# Recognition of a bacterial protein phosphatase by a helical minibinder

The starting design is a helical minibinder of 84 residues. Its target is a bacterial protein phosphatase, possibly a single domain of the enzyme, and at the outset the binder has no reliably predicted position on it.

Target sequence: MQPLFWLEEGELAGSRGPVGQNWDFDELQRSGIGAVLSLADNVAAYWPQSQFEFACIPLPSGEAPLDADLRRCVEQLPKALDFIQRQRAAGLGVLVHCESGQNRTCLLLAYYLMEHGVAPLHAVARIRAVADAAFDSHGWDQFVFDVLYALQE

Starting binder sequence: MLEKVLRLEAEFPGDPEAHEVFDAAGHLLYLIDKLRRSPGASRSERRELRRRIRRAAAKVREAASRVDDERIHRIADEVLREAQ

Backbone model:
């Protein structure tokens, strides 16, 4: 059983990182995933890059995000979204992951929804409906909105 | 307050004018929360946040004026009172 959640079934999913997970890569590929986007460093070796298109676009981690973290997310999130959009246009489902799958992954997925016409309030609510621990780390409940509204302006 | 806005919105699926009110209210609530959680902000930073809050409040009023529904008007008034 894969430790992922679908935002769009067969097309866009989020998960925790691969460390300590027992992935069935063939089953993942059969589910529609052909591309993997890592928002965490130093995990590329876990993904069989002969089976998946792969990119690493690190985002800030940890609790109580700072202003520098906001600026970094505003810089990196458009690049991460561009990867998702290119792979989806090529007909590939995309798996997004970070370490826990709760903050950085969910932030990018909320940004994806916002860029597809969903207001930030609704985007965050929809992500929480498919990932109930989304943004639970200290300070992230406000930080997600700081990021989304900064990108919207 | 945000949960109250979300619960009411669920009762208006596919209503773009109601959606505008809920979007504007969400943005206003975010700005109010940002001001409350900024104890180290300078006088000029707080002044700018208050300007943004006033503009967001005007958008809530404008959006609410286009909807003929008592519950939407009531939640808009509640959110606007938090901005004062």
């Amino acid at each position: 059983m894969q430790p992922l959640f679908w935002l769009e079934e067969g097309e866009l999913a989020g998960s925790r990182g691969p460390v300590g997970q027992n992935w069935d890569f063939d089953e993942l590929q059969r589910s529609g995933i052909g591309a993997v986007l890592s928002l965490a460093d130093n995990v590329a070796a876990y993904w069989p890059q002969s089976q998946f298109e792969f990119a690493c676009i690190p985002l800030p981690s940890g609790e109580a995000p700072l202003d520098a973290d906001l600026r970094r997310c505003v810089e990196q999130l458009p690049k991460a979204l561009d990867f998702i959009q290119r792979q989806r246009a090529a007909g590939l489902g995309v798996l997004v992951h970070c370490e826990s799958g709760q903050n950085r992954t969910c932030l990018l997925l909320a940004y994806y929804l916002m860029e597809h016409g969903v207001a930030p309030l609704h985007a965050v609510a929809r992500i929480r409906a498919v990932a109930d621990a989304a943004f639970d780390s200290h300070g992230w409940d406000q930080f997600v909105f700081d990021v989304l509204y900064a990108l919207q302006e | 307050m945000l949960e109250k806005v979300l619960r009411l919105e669920a009762e208006f699926p596919g209503d773009p004018e109601a959606h505008e009110v809920f979007d504007a209210a969400g943005h206003l609530l975010y700005l109010i929360d940002k001001l409350r959680r900024s104890p180290g902000a300078s006088r000029s930073e707080r002044r700018e946040l208050r300007r943004r809050i006033r503009r967001a409040a005007a958008k809530v009023r404008e959006a609410a004026s286009r909807v003929d529904d008592e519950r939407i008007h009531r939640i808009a008034d509640e959110v606007l009172r938090e901005a004062q």

Every structure and outcome here reflects a computational view of the interface, and none is a laboratory measurement. Each candidate adds one mutation to the best design so far, called the incumbent, and is compared with it.

## 1. L6V

The interaction made by the L6V candidate is predicted to keep about the strength of the starting design, which remains the incumbent. Valine shortens a hydrophobic side chain in helix 1, but neither version docks convincingly, so there are no contacts to compare.

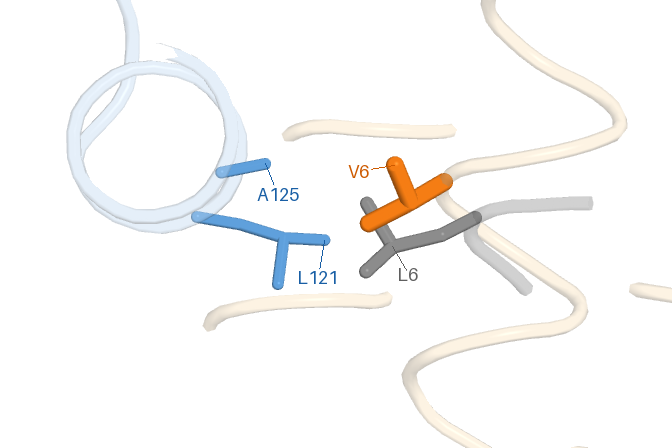
L6V near target L121 and A125, with the old side chain gray, the new one orange and target residues blue. Dashes in these pictures mark polar contacts in a single prediction; the text follows the consensus of the predictions, so the two can differ.

## 2. D23N

The D23N candidate's predicted binding far outperforms the incumbent's. The binder now takes a defined position, with N23 in helix 2 making a backbone hydrogen bond with target Y149 and a hydrogen bond to target Q152. Asparagine is close to aspartate in size, but it is neutral and its side chain can donate hydrogen bonds. Either property may suit this site. D23N is carried forward.

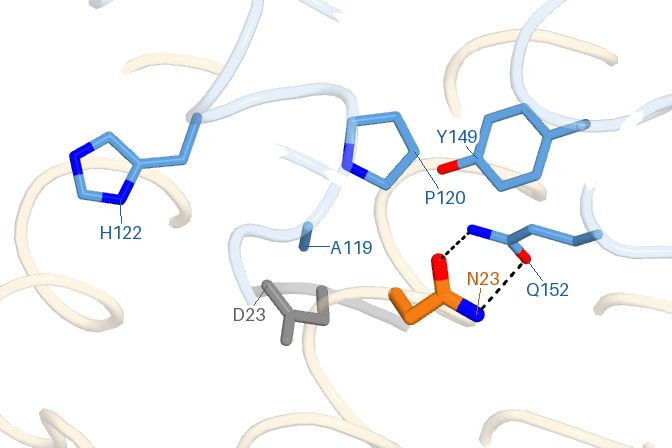
D23N with target A119, P120, H122, Y149 and Q152.

## 3. Y30W

The model suggests that Y30W leaves affinity far lower than before. In the incumbent, Y30 of helix 2 lies against target Q142, F145, D146 and Y149 and hydrogen-bonds to D146. With tryptophan, no dependable docking remains. The larger indole lacks tyrosine's hydroxyl and probably cannot reproduce this combination of fit and polar pairing.

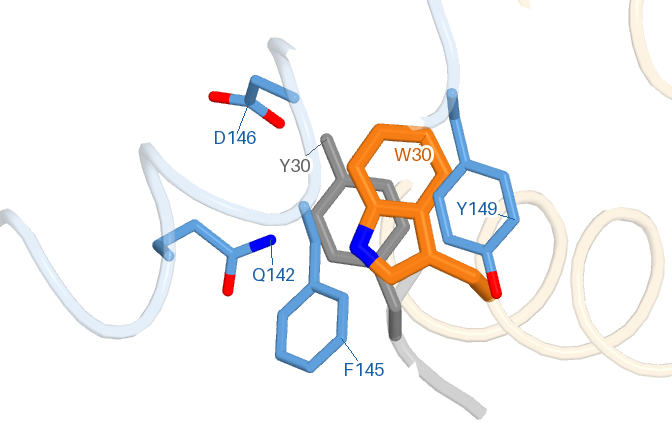
Y30W with target Q142, F145, D146 and Y149.

## 4. E9Q

In mutant E9Q, predicted binding is greatly diminished. Binder E9, in helix 1, rests against target H122, and the placement of the whole binder becomes uncertain once it is changed. Glutamine keeps nearly the same shape, which suggests that the negative charge matters beside the histidine.

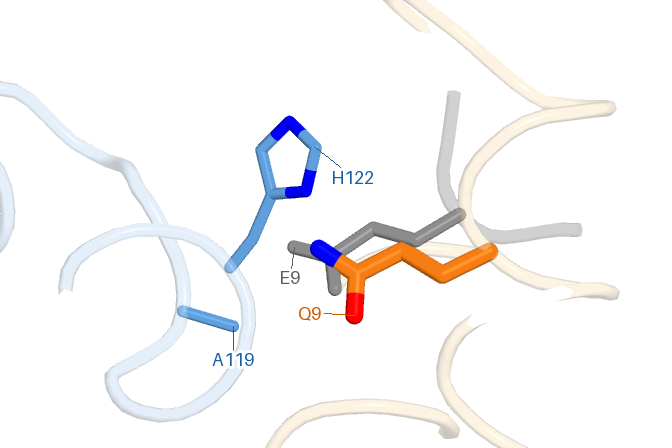
E9Q with target A119 and H122.

## 5. E9H

With E9H, the design likely ranks far below the incumbent as a binder. Histidine replaces the glutamate that meets target H122, and the complex loses its defined arrangement. An imidazole can stack and form hydrogen bonds, but it apparently cannot stand in for the carboxylate.

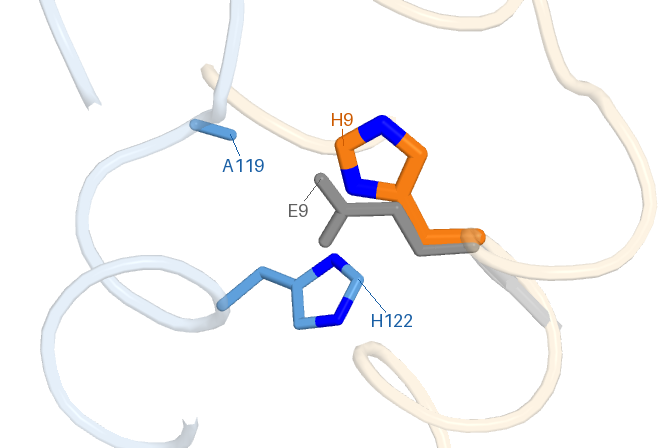
E9H laid onto the earlier design's pose, with target A119 and H122.

## 6. N23E

For the N23E candidate, computed binding is far weaker than the incumbent's. Binder N23 hydrogen-bonds with target Y149 and Q152, whereas the glutamate version finds no clear docking. The original aspartate behaves likewise, so this position seems to disfavor an acid of either length.

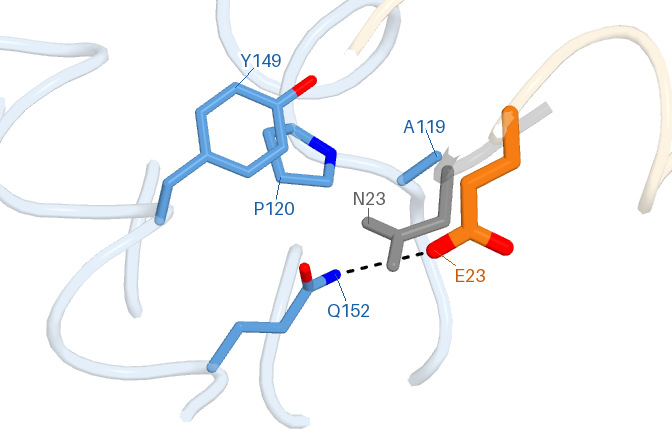
N23E with target A119, P120, Y149 and Q152.

## 7. E9M

The modelled interaction of the E9M candidate loses much strength against the incumbent. Methionine offers a long, flexible chain where glutamate touches target H122, yet the binder can no longer be placed reliably. Nonpolar contact alone appears insufficient here.

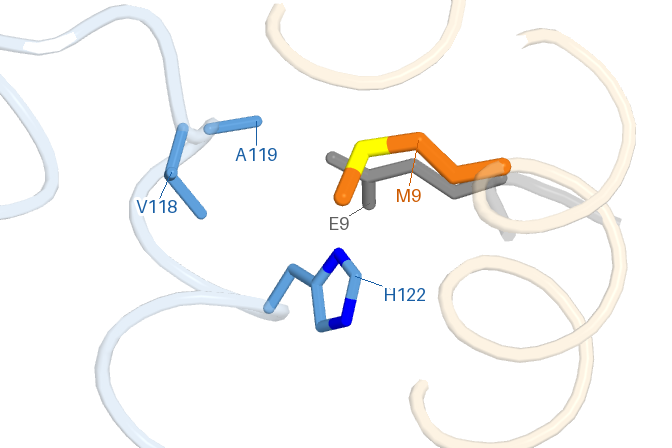
E9M superimposed on the earlier design's pose, with target V118, A119 and H122.

## 8. E9A

The E9A candidate's predicted binding falls far short of the incumbent's. Alanine removes most of the side chain that reaches target H122, and the docking is again unresolved. Since a small residue fails as the larger ones do, loss of the carboxylate is a likelier cause than crowding.

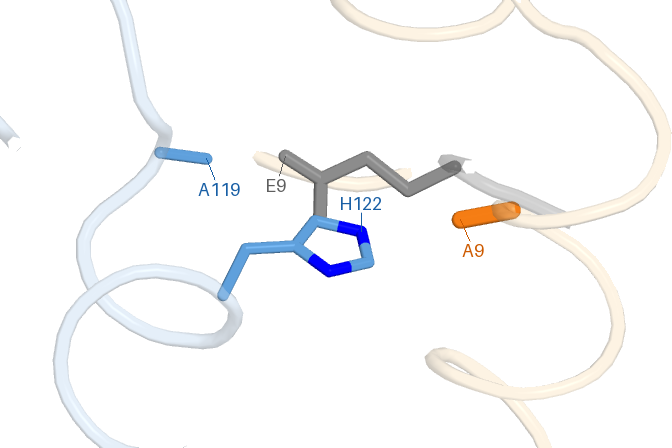
E9A with target A119 and H122.

## 9. G26Q

The model suggests that G26Q leaves affinity higher than before. Glycine at this helix 2 position only grazes target Y149, while glutamine makes light contact with target A119, L121 and H122 as well. Elsewhere, binder N23 gains packing against target A119, and binder H27 gains hydrogen bonds to target Q152 and E153. In helix 1, V5 loses its packing with target L121, as does L6 with target H122 and A125.

The benefit may come from a small shift that favors the helix 2 contacts, or from glutamine's greater helix propensity. The candidate, carrying D23N and G26Q, becomes the incumbent.

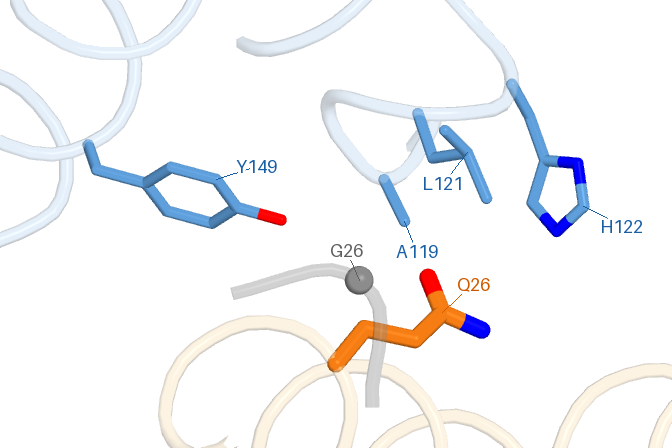
G26Q with target A119, L121, H122 and Y149.

## 10. E70P

With E70P, the design is expected to rank alongside the incumbent as a binder, and the mutation is not kept. Neither residue at this helix 4 position makes lasting contact with the target. Proline often disrupts helices, but it appears to be tolerated here.

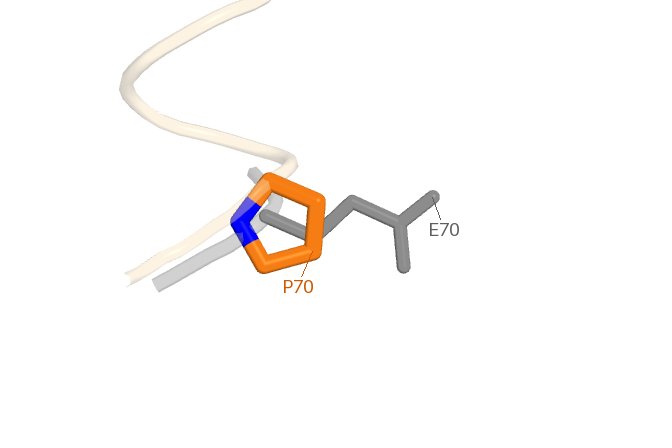
E70P, with no target residue near enough to be drawn.

## 11. E45F

For the E45F candidate, predicted binding is on par with that of the incumbent, which stays. Binder E45, in helix 3, lies near the similarly charged target D67. Phenylalanine removes that pairing but forms no persistent contact of its own, so the repulsion probably costs little.

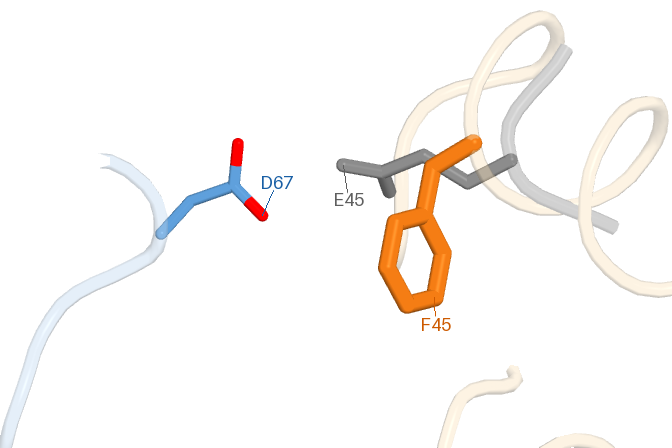
E45F with target D67.

## 12. R52N

In mutant R52N, computed binding is diminished. Binder R52, in helix 3, forms a salt bridge with target E153, which the short, neutral asparagine cannot make. Binder H27 also loses its hydrogen bonds to target Q152 and E153, and binder N23 its packing with target A119. New contacts from binder Y30 and K34 to target Q142 do not compensate. The salt bridge may help hold its neighbors in register.

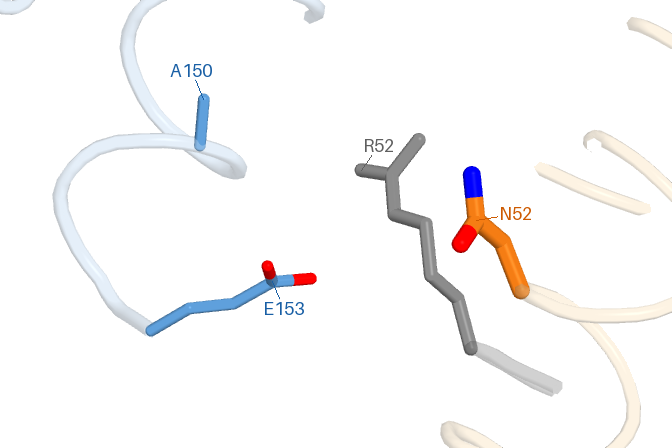
R52N with target A150 and E153.

## 13. H27Y

The interaction made by the H27Y candidate is predicted to lose much of the incumbent's strength. H27, in helix 2, packs against target Y149 and E153 and hydrogen-bonds to target Q152 and E153. Tyrosine retains only the Y149 contact. Binder N23 also loses its packing with target A119, and binder Y30 its bond to the backbone of target D146. An aromatic ring alone seems inadequate where the compact imidazole serves polar partners too.

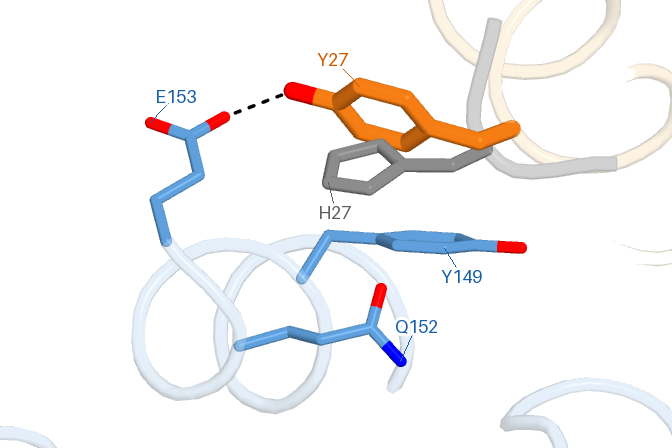
H27Y with target Y149, Q152 and E153.

## 14. R52H

The R52H candidate's modelled binding underperforms the incumbent's. Histidine, shorter than arginine and mostly uncharged, gives up the salt bridge to target E153 and finds no stable partner. Binder H27 again loses its hydrogen bonds, while binder Y30 trades a bond to the target backbone at D146 for one at Q142. Reach and positive charge both plausibly matter.

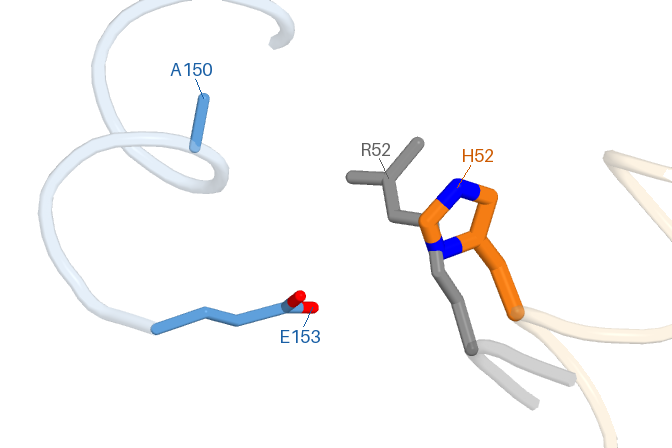
R52H with target A150 and E153.

## 15. E9Q

The model suggests that E9Q, now made in the incumbent carrying G26Q, leaves affinity far lower than before. Here binder E9 both packs against and hydrogen-bonds to target H122, whereas glutamine merely brushes it. Binder N23 loses its packing with target A119, and a new hydrogen bond from binder R37 to target Q142 does not offset the losses. The preference for glutamate thus holds in both backgrounds.

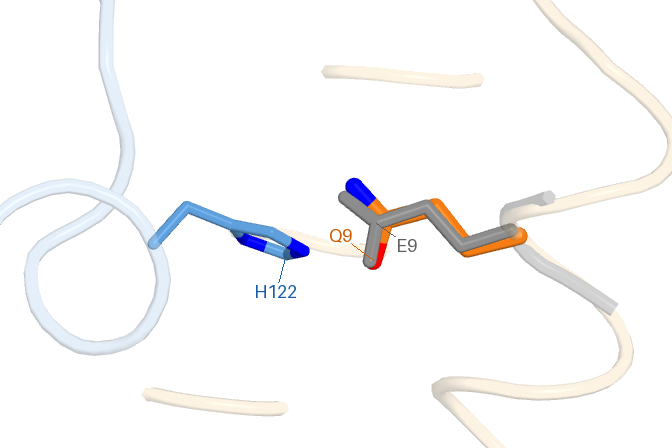
E9Q with target H122.

## 16. Q26T

In mutant Q26T, predicted binding is reduced. Threonine keeps glancing contact with target L121 and Y149 but no longer reaches target A119 or H122, although binder R37 gains a hydrogen bond to target Q142. Such light contacts explain the result only partly, and the lower helix propensity of a beta-branched residue may contribute.

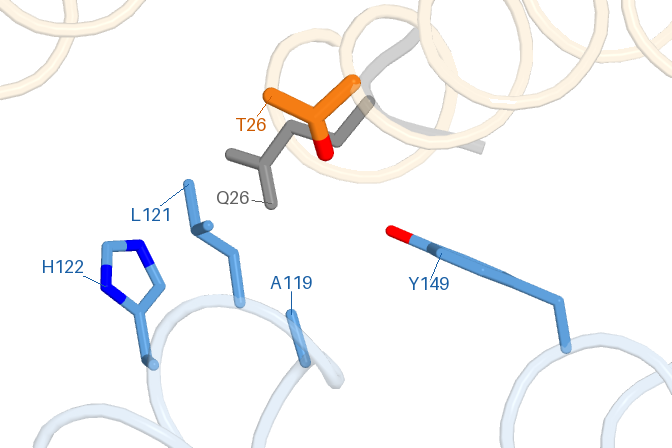
Q26T with target A119, L121, H122 and Y149.

## 17. R52Y

With R52Y, the design is expected to rank far below the incumbent as a binder. Tyrosine makes no lasting target contact in place of the salt bridge, and binder H27 loses both its hydrogen bonds and its packing against target E153. Binder R55 now pairs with E153, and binder Y30 bonds to the backbone of target Q142, without restoring the ranking. A salt bridge from another position is apparently not equivalent, perhaps because it does not support H27.

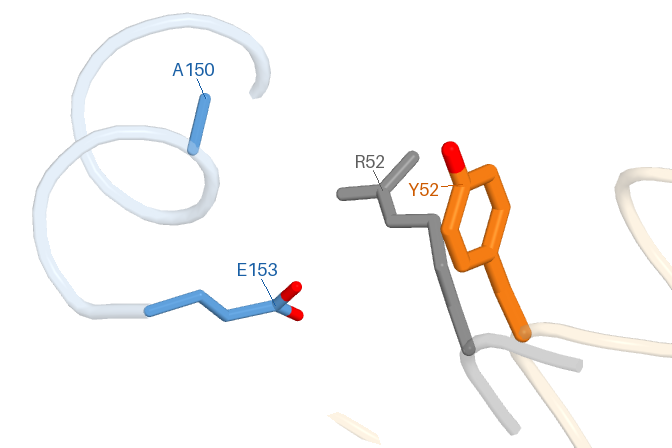
R52Y with target A150 and E153.

## 18. K34Y

For the K34Y candidate, computed binding is weaker than the incumbent's. K34, in helix 2, forms a salt bridge with target D146, which tyrosine only skims. Binder R37 gains a hydrogen bond to target Q142, but the lost charge pair probably outweighs it.

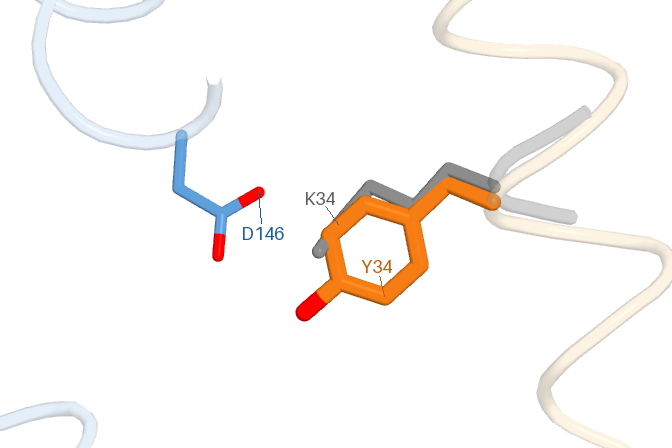
K34Y with target D146.

## The resulting design

The best design overall is candidate 9, which carries D23N and G26Q. It is predicted to bind far better than the starting design, through a confidently modelled interface.

Final binder sequence: MLEKVLRLEAEFPGDPEAHEVFNAAQHLLYLIDKLRRSPGASRSERRELRRRIRRAAAKVREAASRVDDERIHRIADEVLREAQ

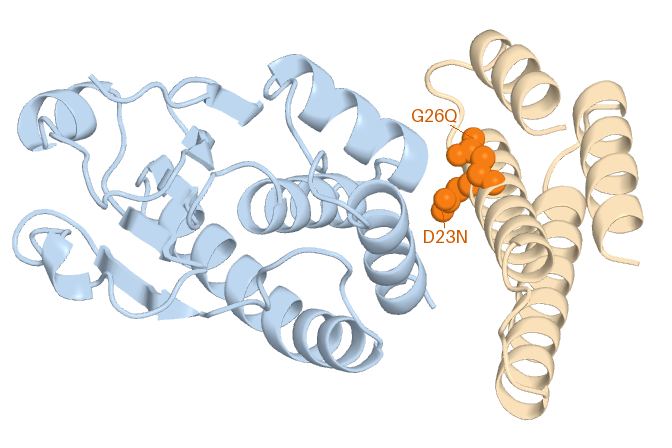
The whole final complex, with the target pale blue, the binder pale orange and the side chains changed by D23N and G26Q as orange spheres.

## What this target wants from a binder

The predictions favor an interface built on binder helix 2. Position 23 suits a neutral asparagine beside target A119 and Q152, and position 26 does better with glutamine than with glycine or threonine. Position 27 favors histidine, bonding to target Q152 and E153. Position 30 favors tyrosine, which packs against target F145 and Y149 while bonding to target D146.

Charged side chains surround this center: binder E9 meets target H122, binder K34 pairs with target D146, and binder R52 pairs with target E153. The mutations tried at binder positions 45 and 70 change little, as does L6V, though that is tested only without a defined docking.

The predictions disfavor an acid at binder position 23, loss of the glutamate at 9, larger rings at 27 or 30, and loss of the long, positively charged side chains at 34 or 52. On this surface, they reward matched charges and well-placed hydrogen bonds over added aromatic bulk.